Client: The target is an ABC-type transport auxiliary lipoprotein component domain-containing protein from Rhodospirillales.

Target sequence: MTRRLFLQLSAASAASAMLGGCTSFITQAVDNPPALYRLTPKSTFGDGIYPVTWQLVVDQPYAEAAINSQRIALMYTPIQVDYYANANWTDRAPDMIQGLIVESFENSNMISSVGRQSAGLRSDFVLLPEVREFQAEYFESEPPIAHVRVNVKLIKMPDRAIVDNASFEAEIQAAANNMDAIVNAFDEALGKVLKGLVRWTLVTGNLYV

Starting minibinder: RFRVELNSPNGGKLRLTIDANGSSISSSISVDSSSSDDDDDDDDADEDAAMAMFLMMLAMMKLERQQQQ

Structure prediction before any mutation:
Amino acid sequence: MTRRLFLQLSAASAASAMLGGCTSFITQAVDNPPALYRLTPKSTFGDGIYPVTWQLVVDQPYAEAAINSQRIALMYTPIQVDYYANANWTDRAPDMIQGLIVESFENSNMISSVGRQSAGLRSDFVLLPEVREFQAEYFESEPPIAHVRVNVKLIKMPDRAIVDNASFEAEIQAAANNMDAIVNAFDEALGKVLKGLVRWTLVTGNLYV
Amino acid sequence: RFRVELNSPNGGKLRLTIDANGSSISSSISVDSSSSDDDDDDDDADEDAAMAMFLMMLAMMKLERQQQQ
């Protein structure tokens, strides 16, 4: 009589199937991490800028908590911030933007002495950025509009006097309602902001040397 | 207040403004577009020329103000 042995084999097979199911669920969760996106520095700046000899420090950008994260912000209304679930920036947005500002100045080939404060550099000017808008907006329709606004103060050293300020803003509608197209719209918007910011700083700094 | 508006061939608008106050002149540069086209290329010569003229004018206004002070 093999009925007991047959029932025991059936029970063992059922237990193995249950364990396989749990393993598959865990593997699925691990195999679907958030996509990471970065933005690019500006590389082209047009005419009307010239080499400078003064030294520039780009300070840590200020940003509100809604922007100051790796999460990619979105808004369905002007008073509510939400975030994309499966996409992040590669760094906290203000830190990513600071690096892009420094690299965009370098790419202009008009200034050889630009960097972050962390190196202990003496400087002629400090550029103090504030990230005021950095989100995808669904206010009017889909696809969303990438809205980037960066305000800057130009600070003359060593006295730390604010000698000038400007605001740079771009609104670029995404080509489609998917994350790649939305990030491309952010990149174009930031590129226009970076272009204006670099050009303004190079021209304006010369007024206060 | 001084304001200039240019229409981009790609459907966007370039808005340049100058606001003057006491000891400083501030500026605002806004660009609107109907869609994302290109983010690494500088393919709008009219925007670049308008920006260059704007920055030159802004610099001249600030130099004039410094001479008065």

Consultant: Every structure and outcome discussed here is computed, and none rests on a binding measurement.

Client: The first variant combines p.Asp42Ser in a binder loop with p.Lys62Gln in its helix. How does it fare?

Consultant: The starting design has no reliable placement on the target, so neither old residue has known partners. The variant comes out behind in the prediction. It also lacks a dependable pose, and the two effects cannot be separated.

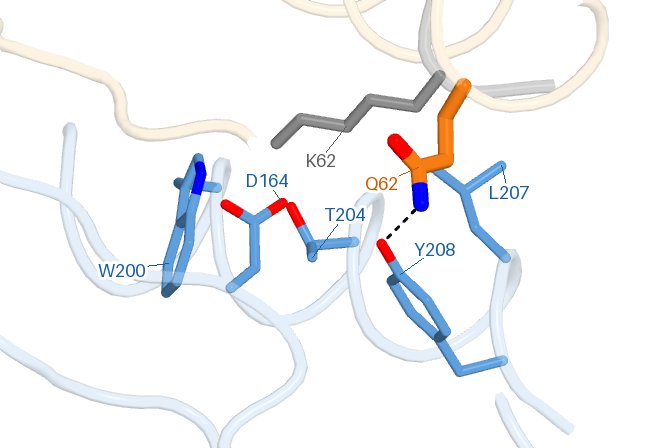
Position 62 in p.Lys62Gln, with the old side chain gray, the new one orange and target residues, including Asp164 and Tyr208, blue. In every panel, a dashed line is a polar contact in that particular model; some don't hold up in repeat predictions, and the text doesn't count them.

Client: What about p.Lys62Ser alone?

Consultant: Replacing the same lysine, whose partners are unknown, gives a poorer predicted binder. The docking stays uncertain, so no contact explains it.

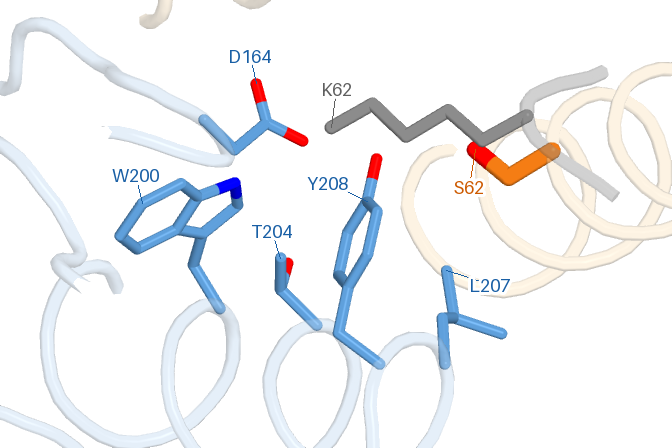
The p.Lys62Ser substitution near target Asp164, Leu207 and Tyr208.

Client: And p.Leu55His, also in the helix?

Consultant: Leu55 has no assignable contacts yet either. The prediction puts this variant behind. Histidine is more polar and less helix-friendly than leucine, but without a trustworthy pose that explanation is a guess.

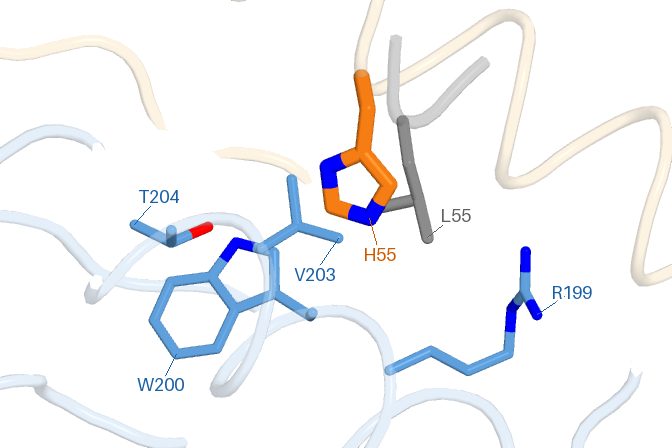
The p.Leu55His substitution beside target Arg199, Trp200 and Val203.

Client: What does p.Gly12Ser do in the binder's second strand?

Consultant: Gly12 has no known partner. This variant comes out ahead in the prediction and becomes the parent sequence. A credible pose now emerges, although Ser12 makes no consistent target contact. Replacing a flexible glycine may steady the binder's own fold.

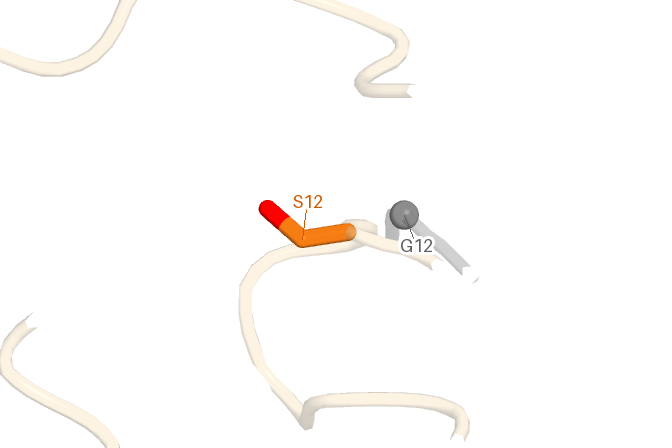
The p.Gly12Ser substitution, with no target residue near enough to draw.

Client: How about p.Ala52Pro in the helix?

Consultant: Ala52 grazes target Asp47, Gly48 and Arg199. The variant is a poorer predicted binder, and the pose becomes unreliable again. Proline lacks a backbone amide hydrogen and probably disrupts the helix.

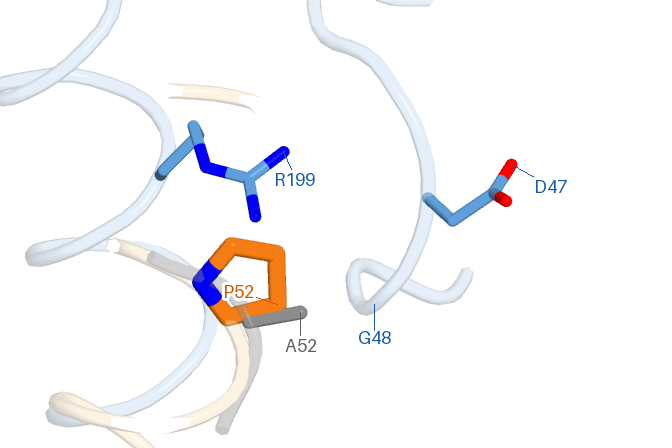
The p.Ala52Pro substitution near target Asp47, Gly48 and Arg199.

Client: And p.Ala59Gly, further along?

Consultant: Ala59 rests against target Leu207. Glycine comes out behind in the prediction, with no convincing placement. Losing the methyl group likely costs both a hydrophobic contact and helix stability.

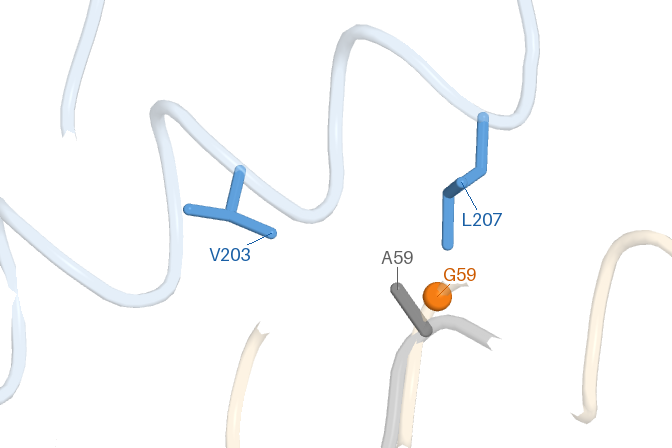
The p.Ala59Gly substitution beside target Val203 and Leu207.

Client: What happens with p.Asp32Ser in the third strand?

Consultant: Asp32 lies close to another negative charge, target Glu171. The substitution yields a better predicted binder and joins the parent sequence. Ser32 only brushes Glu171, so the benefit probably comes from relieving repulsion.

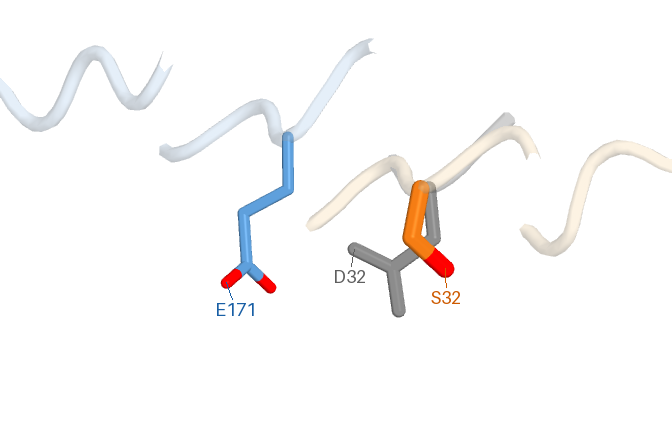
The p.Asp32Ser substitution next to target Glu171.

Client: What of p.Ser26Tyr on that strand?

Consultant: Ser26 lightly touches target Asn165. The variant comes out about level in the prediction, so serine stays. Tyrosine does lie against Asn165, but covering this polar residue apparently adds little.

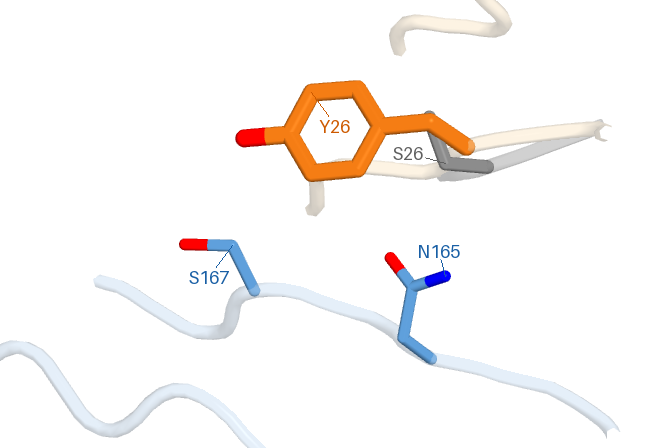
The p.Ser26Tyr substitution near target Asn165 and Ser167.

Client: And p.Ser28Glu?

Consultant: Ser28 makes faint contact with target Ser167. Here the result is a poorer predicted binder. Glu28 finds no lasting partner and the pose shifts. Binder Ser36 loses its backbone hydrogen bond to target Gln173 and its packing on Ala185, while binder Asp43 loses its salt bridge to target Lys42. An added negative charge may be unwelcome beside a target strand carrying Glu169 and Glu171.

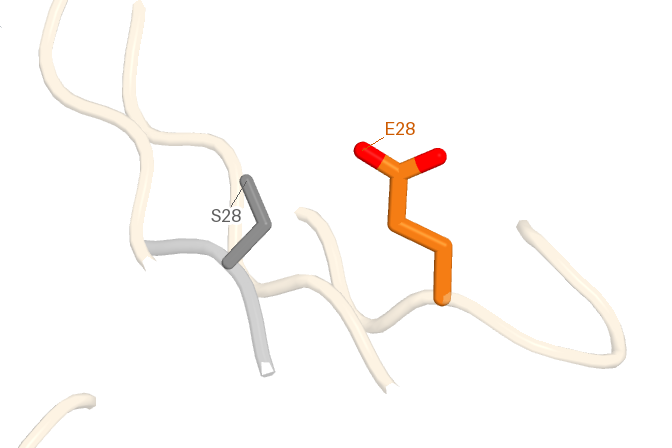
The p.Ser28Glu substitution, with the old binder overlaid on the new pose and no target residue near enough to draw.

Client: How does p.Ser28Lys together with p.Lys62His compare?

Consultant: Ser28 skims target Ser167, while Lys62 packs against target Asp164 and Leu207 and forms a salt bridge with Asp164. The pair comes out ahead in the prediction, and both enter the parent sequence. Lys28 leans on Ser167. His62 keeps both packing partners, adds Tyr208, and hydrogen-bonds to Asp164 and Tyr208. Binder Ser27 gains a backbone hydrogen bond to target Asn165 and packing on Ala166, and binder Ser30 bonds to target Glu169. The strand pairing seems firmer, but this variant cannot credit either substitution alone.

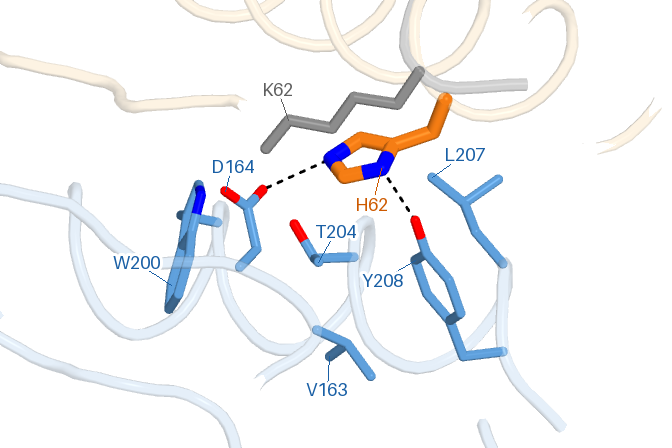
The p.Lys62His substitution among target Asp164, Leu207 and Tyr208.

Client: What about p.Leu55Ile?

Consultant: Leu55 nestles against target Arg199, Trp200 and Val203. Isoleucine comes out far behind in the prediction. It touches the same residues, but binder Ser27 loses its hold on target Asn165 and Ala166, and binder Asp48 its salt bridge to target Arg199. Branching next to the backbone may seat the helix differently. Since histidine also fell behind, leucine's shape and hydrophobicity may both matter.

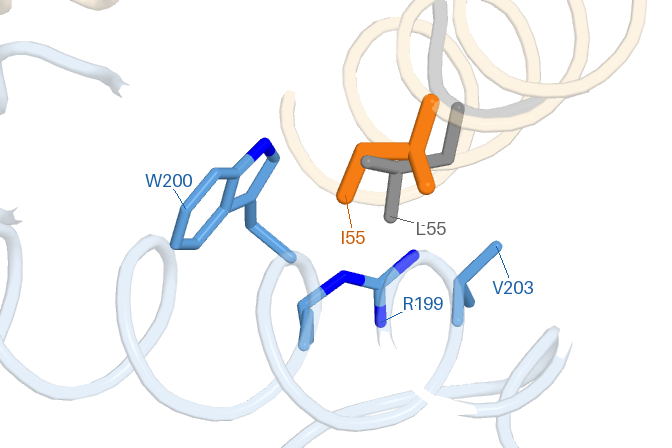
The p.Leu55Ile substitution against target Arg199, Trp200 and Val203.

Client: And p.Val31Phe in the third strand?

Consultant: Val31 makes backbone hydrogen bonds with target Glu169 and Glu171 and packs against Lys192. Phenylalanine makes a better predicted binder and is carried into the parent sequence. It keeps those contacts and also reaches Ala170 and Ile172, although binder Lys28 slips off target Ser167. The ring probably fills more of the nonpolar space between the target's strand and helix.

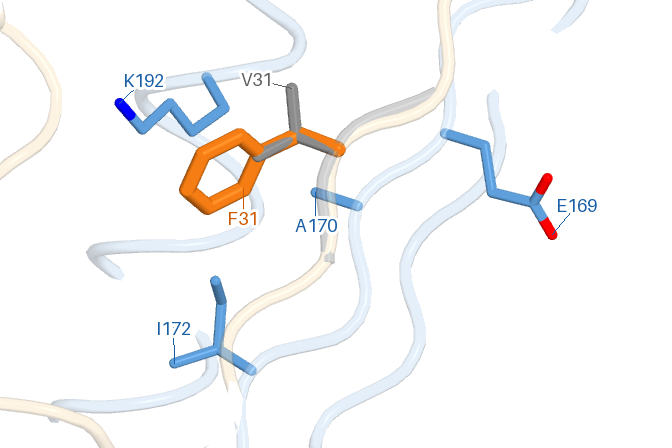
The p.Val31Phe substitution among target Glu169, Ala170, Ile172 and Lys192.

Client: How does p.Ala59Lys do?

Consultant: Ala59 sits on target Leu207. The prediction places this variant behind. Lysine still touches Leu207, and binder Asp40 now lies near the like-charged target Asp187. Taken with the glycine result, this suggests the site suits a small, nonpolar, helix-forming side chain.

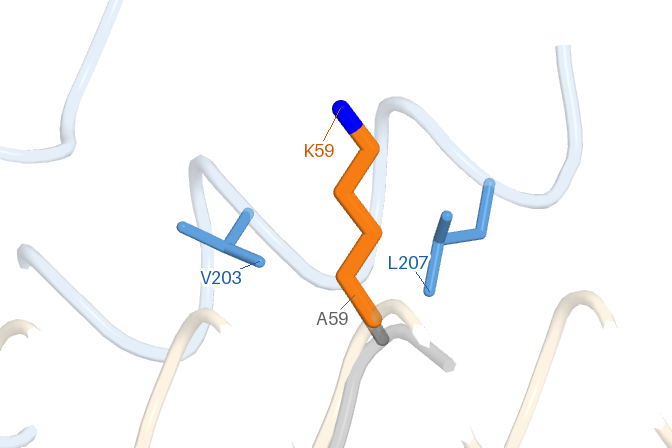
The p.Ala59Lys substitution beside target Val203 and Leu207.

Client: What about p.Ser35Asp, in the loop after the third strand?

Consultant: Ser35 just reaches target Gln173. Predicted binding is essentially unchanged, and the parent sequence stands. Asp35 grazes target Ile172, Gln173 and Glu188, and binder Ile25 gains a backbone hydrogen bond to target Asn165. Position 35 seems too loosely engaged to matter much.

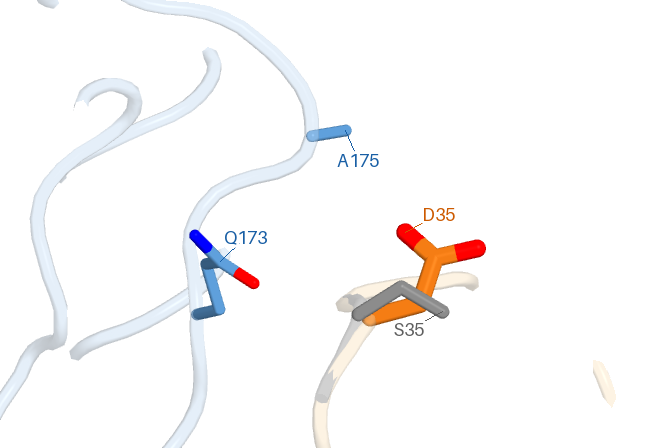
The p.Ser35Asp substitution near target Gln173 and Ala175.

Client: And p.Ser34Lys next door?

Consultant: Ser34 also has only glancing contact with target Gln173. The prediction is roughly a tie, so the substitution is not kept. Lys34 brushes target Ile172, Gln173 and Glu188. Binder Ser35 takes over the backbone bond to Gln173 from Ser36 and packs on target Ala174, while Ser36 leaves target Ala185 and Glu188. Binder Ile25 again bonds to target Asn165. The gains and losses appear to cancel.

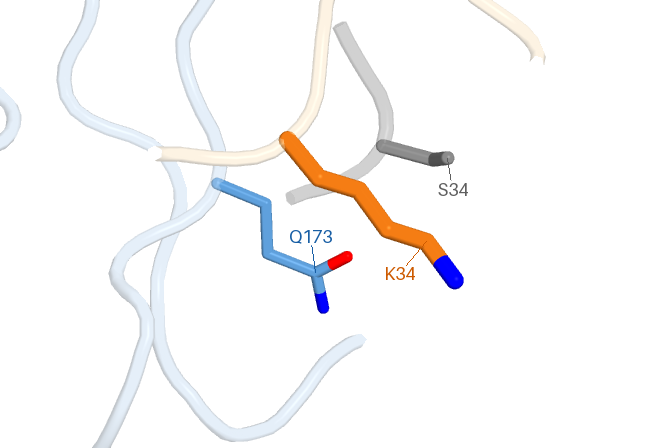
The p.Ser34Lys substitution next to target Gln173.

Client: What does p.His62Lys show?

Consultant: His62 hydrogen-bonds to target Asp164 and Tyr208 and packs against both, as well as Leu207. Restoring lysine gives a poorer predicted binder. The Asp164 salt bridge returns, and binder Lys28 gains packing on target Ser167 and a salt bridge to Glu169. However, position 62 loses Tyr208, binder Ser26 and Ser27 lose their bonds to target Asn165, and Ser27 leaves Ala166. This isolates a benefit of histidine, probably from linking Asp164 and Tyr208. Glutamine and serine variants trailed lysine earlier, so polarity alone seems insufficient.

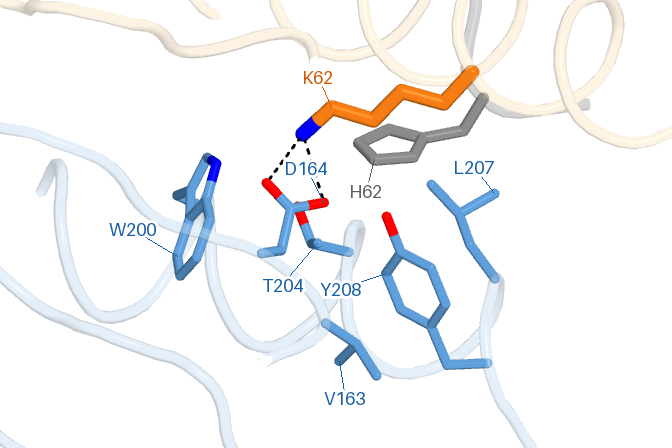
The p.His62Lys substitution among target Asp164, Leu207 and Tyr208.

Client: And p.Ser30Asn in the third strand?

Consultant: Ser30 hydrogen-bonds to target Glu169. The variant is a much poorer predicted binder. Asn30 holds no steady target contact. The lost bond may contribute, as may asparagine's weaker preference for strands.

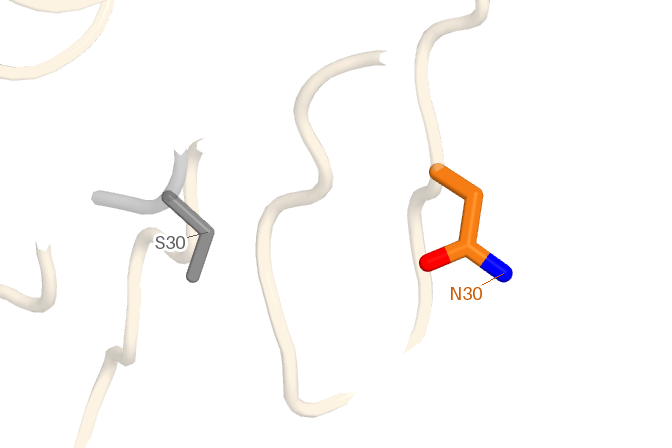
The p.Ser30Asn substitution, with the old binder overlaid on the new pose and no target residue near enough to draw.

Client: Which design is best overall?

Consultant: The one carrying p.Gly12Ser, p.Ser28Lys, p.Val31Phe, p.Asp32Ser and p.Lys62His. It comes out far ahead of the start in the prediction, with a confidently modelled interface.

Final sequence: RFRVELNSPNGSKLRLTIDANGSSISSKISFSSSSSDDDDDDDDADEDAAMAMFLMMLAMMHLERQQQQ

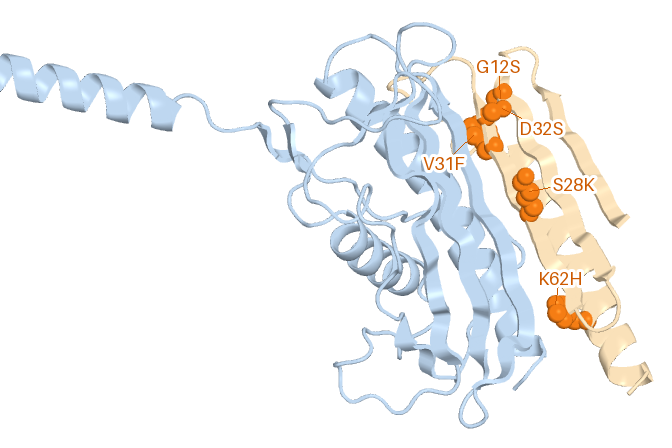
The whole final complex, with the target pale blue, the binder pale orange and side chains that differ from the start as orange spheres.

Client: So what does this target want from a binder?

Consultant: The predictions favor a strand and a helix working together. Binder Ser27, Ile29, Phe31 and Ser33 pair through their backbones with the target strand from Asn165 to Gln173, and Ser36 continues the contact. Along that strand, they favor a small hydroxyl at 30 for target Glu169, an aromatic ring at 31 for Ala170, Ile172 and Lys192, and a neutral residue at 32 beside Glu171.

On the helix, they favor leucine at 55 against target Arg199, Trp200 and Val203, alanine at 59 against Leu207, and histidine at 62 between Asp164 and Tyr208. Binder Met51, Leu63 and Gln66 extend that face. Binder Asp42, Asp43, Glu47 and Asp48 form modelled salt bridges with target Lys42, Lys192, Lys195 and Arg199, though none was varied alone.

Away from the interface, serine is favored over glycine at binder position 12, while 26, 34 and 35 tolerate the substitutions tried. The predictions argue against acidic residues at 28 or 32, asparagine at 30, proline at 52, isoleucine or histidine at 55, and glycine or lysine at 59.